Substitutions in a minibinder against an Oxalobacteraceae GTPase

Target GTPase, possibly a single domain of the protein: MTAAVRHATPLTLVSGGRAGEREASIAQVLLPEQPSAVILEGLADGNSILADLAEQTSPSFPLQLLRIAPGCLCCSGNLVLRVTLNRLLRHPPARLFISLADATHIEQLRTWLTASPYDVLLAPQADIVVS

Starting minibinder, 80 residues: GPEKKFVKESIEYVEKNPLPNSIYLVVAKSGLPVIIISKDEPPFEIIPRSKNIEEYAKELAKDLKKEKPDIKVPIVFLDN

This is the structural model for those sequences.
Amino acid sequence: MTAAVRHATPLTLVSGGRAGEREASIAQVLLPEQPSAVILEGLADGNSILADLAEQTSPSFPLQLLRIAPGCLCCSGNLVLRVTLNRLLRHPPARLFISLADATHIEQLRTWLTASPYDVLLAPQADIVVS
Amino acid sequence: GPEKKFVKESIEYVEKNPLPNSIYLVVAKSGLPVIIISKDEPPFEIIPRSKNIEEYAKELAKDLKKEKPDIKVPIVFLDN
Repeated sequence: MTAAVRHATPLTLVSGGRAGEREASIAQVLLPEQPSAVILEGLADGNSILADLAEQTSPSFPLQLLRIAPGCLCCSGNLVLRVTLNRLLRHPPARLFISLADATHIEQLRTWLTASPYDVLLAPQADIVVS
Repeated sequence: GPEKKFVKESIEYVEKNPLPNSIYLVVAKSGLPVIIISKDEPPFEIIPRSKNIEEYAKELAKDLKKEKPDIKVPIVFLDN
């Protein structure tokens, strides 16, 4: 007998390449029927396709977008990030993507997001690595 | 771009209006984005999926205070 599976929110970490390339890799996998949330580390470089999608009144892809300054994702003590993530997960999206400006922090972030309480709320997926 | 200008103006506003132990939520009158500024953390920009940005900012302020009851969370509306 297979136990019923509670669906944690799929978490995809995205790294490598340039900011726009990471955004494009996420945009390529968005689906109209799956509300997604994306946390983008780093400043917009003038053209942000995900920002454009998120700002549409009737978006083709249901999307929430958070942009944070570089260097913020590794710190579990970041009050604003912690509160914002917890708010998001009270009404979880179908998928969560986190795009890192610098892959150096990726294992610290993964450690934080696989520890309590996120270990039962998020389901890590294979990373997207842009080369 | 207009987005970078609004972030800069939001930071300047907070610098001119210092408040100890605070997190400012700066909301564009256009309804996008919401800029979150504190002295202890780099700024955050949120483009929420909400038709009512003022209500979003109020609920975020409530949750921030719930997590850290001693902070002040002023909500400021600026021209974009």

The site comprises a target strand, L65 to I68, its neighbouring loops, and a helix carrying nonpolar L79, V80 and V83 alongside R82, R87 and R90. The binder's third strand pairs with the target strand, and its second helix lies against the target helix. All structures and binding changes here are computed predictions, not measurements. Each variant is built on the best design so far, called the template, and compared with it.

Variant 1 tests E59→Q/L60→Q in the binder's second helix, which is predicted to hurt binding. L60 lies against target R87, whereas Q60 hydrogen-bonds to target T84 and R87. Position 59 trades a backbone hydrogen bond to R87 for packing, and binder L64 leaves target V80. The new polar bonds may not repay these losses, though neither substitution can be blamed alone.

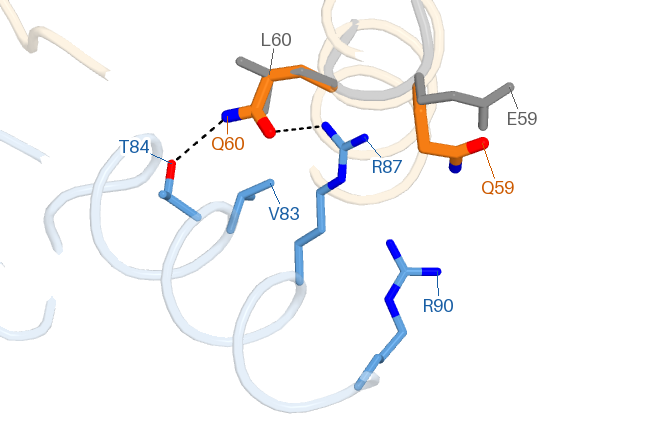
E59→Q/L60→Q, with old side chains in gray, new ones in orange, and target V83, T84, R87 and R90 in blue. Dashes in these pictures mark polar contacts in a single prediction; a bond that most other predictions lack is treated as absent in the text.

Against the template, F44→Q is predicted to leave binding about the same. In the loop before the binder's third strand, F44 contacts target I68, N78, V80 and L81. Glutamine keeps I68 and V80, which may suffice in this pose, while binder I47 loses target A51 and A54. The template keeps F44.

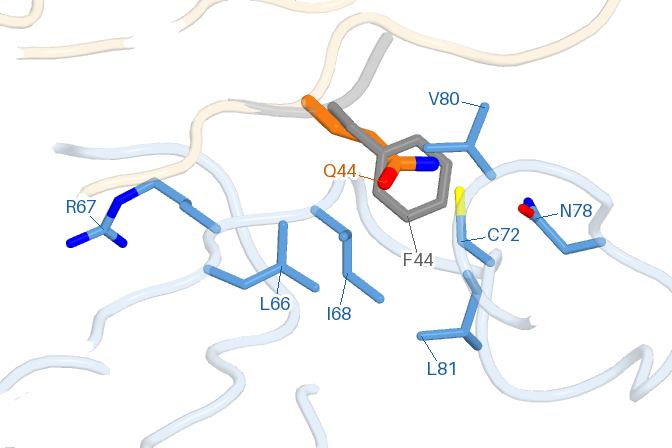
F44→Q among target I68, N78, V80 and L81.

On this prediction, I23→G would make binding weaker. This binder loop isoleucine only grazes target L79 and V80, and glycine makes no lasting contact. Binder Y24 moves onto that patch, while binder F44 loses target N78. Glycine's flexibility may loosen a loop that helps position other residues.

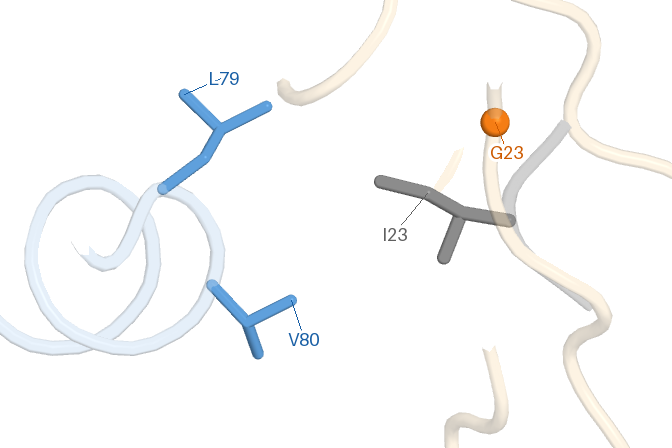
I23→G beside target L79 and V80.

Once E45→W is made in the binder's third strand, the modelled interaction is greatly strengthened. Glutamate meets only target R67, through packing and a backbone hydrogen bond. With tryptophan the pose shifts: the residue covers target G42, L43 and R67 through P70, and its backbone bonds to A69. Binder I47 now pairs with target R67, and binder K4 reaches target L43. The broad indole probably buries surface that a charged glutamate cannot. This variant becomes the template.

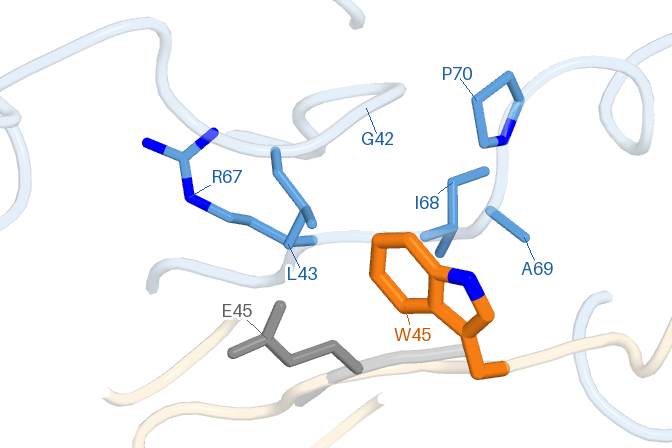
E45→W with target G42, L43 and R67 through P70, the old binder overlaid on the new pose.

Variant 5 tests F44→L, which hurts predicted binding. In the new template, binder F44 touches target I68, C72, N78, V80 and L81, of which leucine retains only C72 and V80. Leucine is also nonpolar, but seems too small to span the patch in this pose.

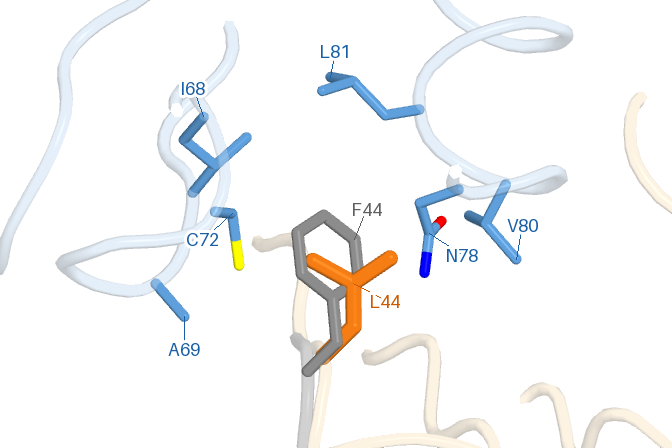
F44→L among target I68, C72, N78, V80 and L81.

Against the template, I46→M is predicted to give a better binder. This third-strand position keeps target L66 and I68 and now also reaches V80 and T84, while binder P48 gains target L66. The longer, unbranched methionine plausibly fills the space between the target's strand and helix. M46 is carried forward with W45.

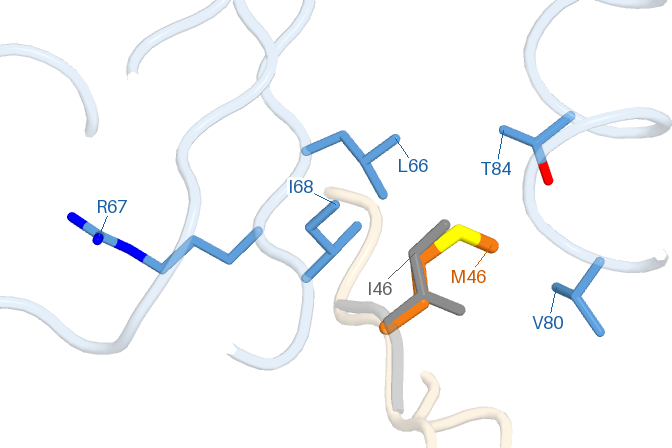
I46→M with target L66, I68, V80 and T84.

On the prediction for this updated template, F44→L would make binding much weaker. Leucine gives up target I68, C72, N78 and V80 for L43 and a backbone hydrogen bond with A69. Binder W45 loses its own bond to A69, and binder M46 loses target I68. With W45 present, the phenyl ring appears to help keep the adjoining strand aligned.

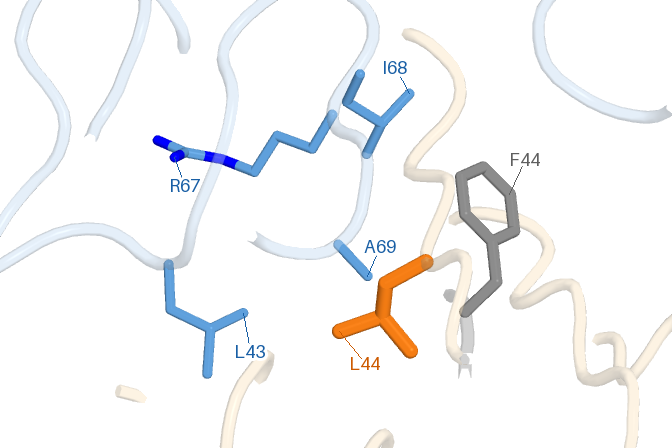
F44→L near target L43, R67, I68 and A69, the old binder overlaid on the new pose.

Once M46→R is made, the computed interaction is severely undermined. Arginine abandons target L66, I68, V80 and T84 for a salt bridge with target E55. The pose shifts, and binder F44 comes away from target C72, N78 and V80. A charge is probably too costly to bury in methionine's largely nonpolar site.

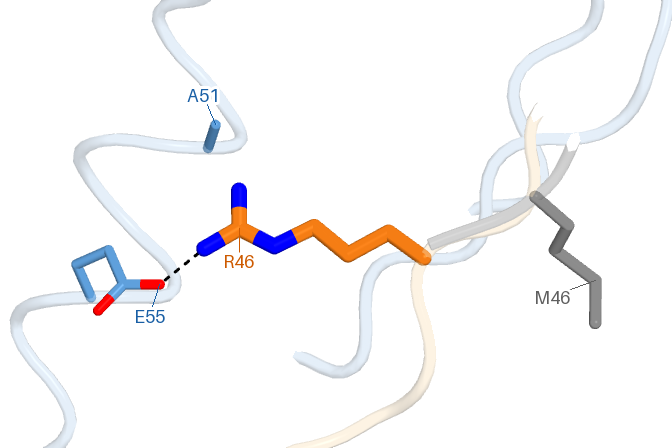
M46→R with target A51 and E55, the old binder overlaid on the new pose.

Variant 9 tests Y56→M in the binder's second helix, which is predicted to hurt binding. Tyrosine brushes target T84 and R87, and methionine only R87. Further away, binder I23 loses target V80, and binder F44 loses target C72 and N78. The tyrosine may therefore support the interface indirectly.

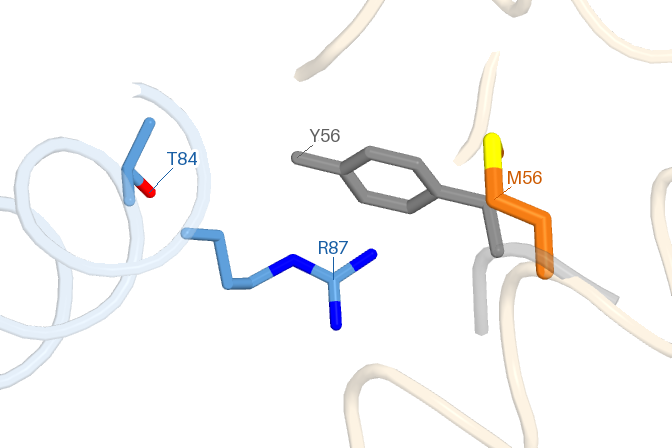
Y56→M beside target T84 and R87.

Against the template, E67→T/K68→I is predicted to give a far poorer binder. At the end of the binder's second helix, E67 rests on target L79 and V83 and forms a salt bridge with R82. The short, neutral threonine keeps only V83, while binder position 68 still touches target L79. The lost salt bridge is a plausible cause, but the pair does not isolate it.

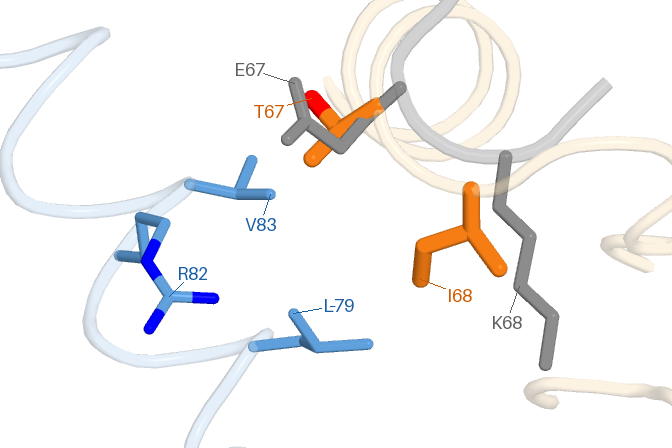
E67→T/K68→I facing target L79, R82 and V83.

On this prediction, Y56→Q would make binding much weaker. Glutamine loses the faint contact with target T84 and just skims R87. Binder F44 moves from target C72, N78 and V80 to L43 and A69, suggesting that position 56 influences how the binder's strand region sits.

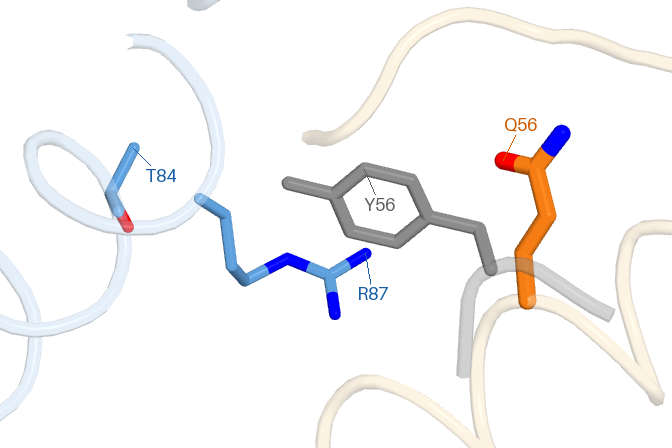
Y56→Q beside target T84 and R87.

Once E3→Q is made in the binder's first helix, the modelled interaction is sharply undermined. In this template E3 forms a salt bridge with target R67, whereas glutamine merely grazes target E55. Binder W45 also loses its backbone bond to target A69, although binder E41 gains target N78 and L79. Since the side chains are similar in size, the charge is probably what matters.

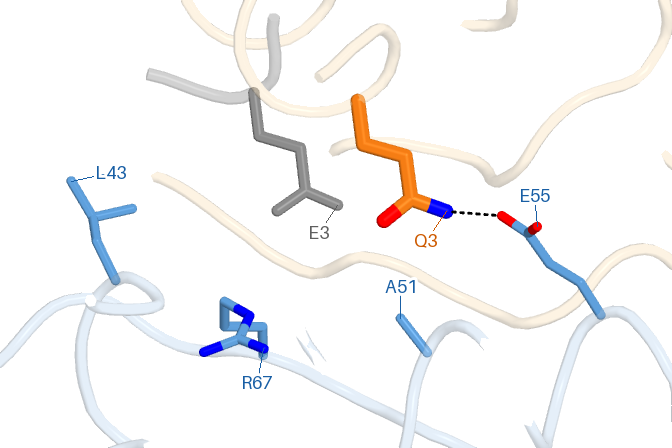
E3→Q with target E55 and R67.

Variant 13 tests R49→F, which neither clearly helps nor hurts predicted binding. In the loop after the binder's third strand, both residues lie against target A51 and L65 and bond to the L65 backbone. Phenylalanine exchanges a salt bridge with target E55 for packing against target R67, apparently an even trade. The template is unchanged.

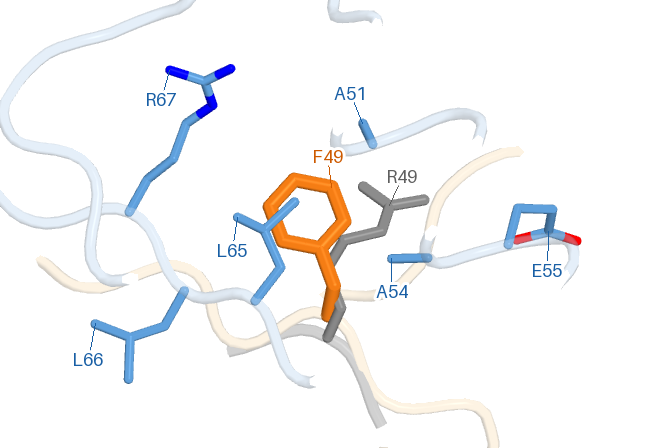
R49→F among target A51, E55, L65 and R67.

Against the template, Y56→D is predicted to leave a much poorer binder. Of the light contacts with target T84 and R87, only R87 remains. The pose shifts, separating binder I23 from target V80 and binder F44 from target C72 and N78. An acid near the arginine does not seem to replace the ring's bulk.

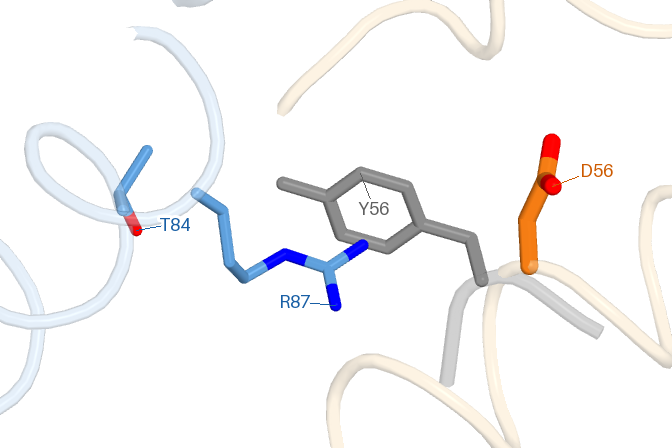
Y56→D beside target T84 and R87.

On this prediction, Y56→R would make binding far weaker. Arginine also misses target T84 and hardly reaches R87, while binder F44 loses target I68, C72 and N78. Acidic, basic, polar and nonpolar replacements all fare worse, which points to loss of the tyrosine itself more than to any one charge.

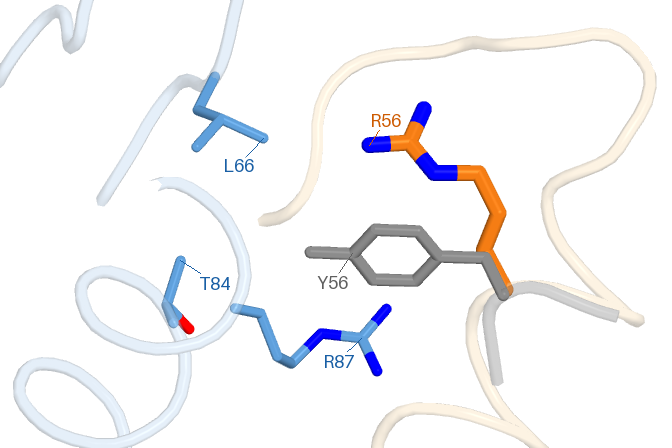
Y56→R near target L66, T84 and R87.

Once E9→K/R49→Y is made, the computed interaction is strengthened. Binder position 9, in the first helix, has no stable target contact before or after. Binder Y49 keeps target A51 and L65 and hydrogen-bonds to target R67, giving up the E55 salt bridge and the L65 backbone bond. Tyrosine's hydroxyl may supply what phenylalanine lacks, but a contribution from K9 cannot be excluded. Both substitutions enter the template.

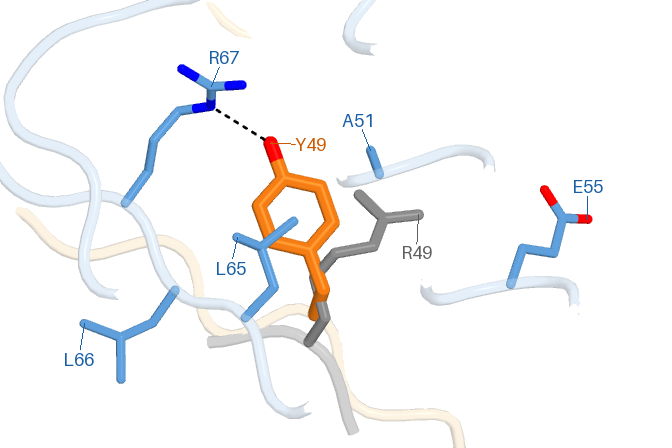
R49→Y among target A51, E55, L65 and R67.

Variant 17 tests K68→L, just past the binder's second helix, which is predicted to hurt binding badly. Both side chains contact target L79, but binder I23 and L64 lose target V80. The local contacts do not explain so large an effect. The result also cautions against blaming E67→T alone for the earlier pair.

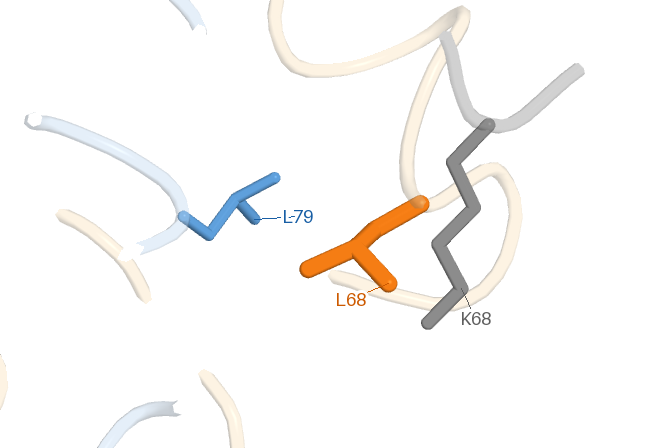
K68→L beside target L79.

Against the template, L64→F is predicted to give a poorer binder. Either residue at this second-helix position sits against target L79, V80 and V83, so the contacts offer no explanation. The larger ring may simply fit less comfortably.

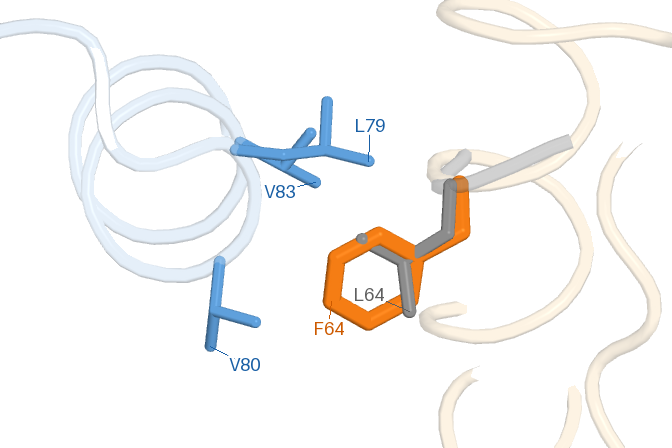
L64→F facing target L79, V80 and V83.

The best design is variant 16, which carries E9→K/E45→W/I46→M/R49→Y. It is predicted to bind far better than the starting design, and its interface is modelled with confidence.

Final sequence: GPEKKFVKKSIEYVEKNPLPNSIYLVVAKSGLPVIIISKDEPPFWMIPYSKNIEEYAKELAKDLKKEKPDIKVPIVFLDN

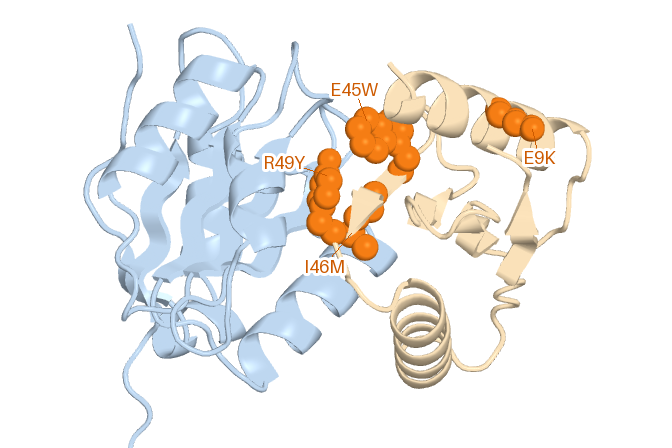
The final complex, with the target in pale blue, the binder in pale orange, and side chains that differ from the start as orange spheres.

For this target, the predictions favor a binder strand that pairs with the backbone of target R67 and A69 and carries large, uncharged side chains. Tryptophan at binder position 45 covers the surface around target L43 and P70 and gives the largest predicted gain. Methionine suits position 46, against target L66, I68 and T84. Phenylalanine is preferred to leucine at 44, although glutamine is tolerated there in the starting pose. Target R67 is further held by an acid at binder position 3 and by tyrosine at 49, the latter tested only together with K9.

Along the target helix, the favored binder keeps I23 and I36 on target V80, and L64 across target L79, V80 and V83. Binder L60 rests on target R87, while acidic D63 pairs with target R87 and R90, and binder E67 with target R82. The predictions argue against arginine at binder position 46, glycine at 23, phenylalanine at 64 and neutralizing E3. They also favor keeping binder Y56 and K68, which appear to matter more than their modest target contacts suggest.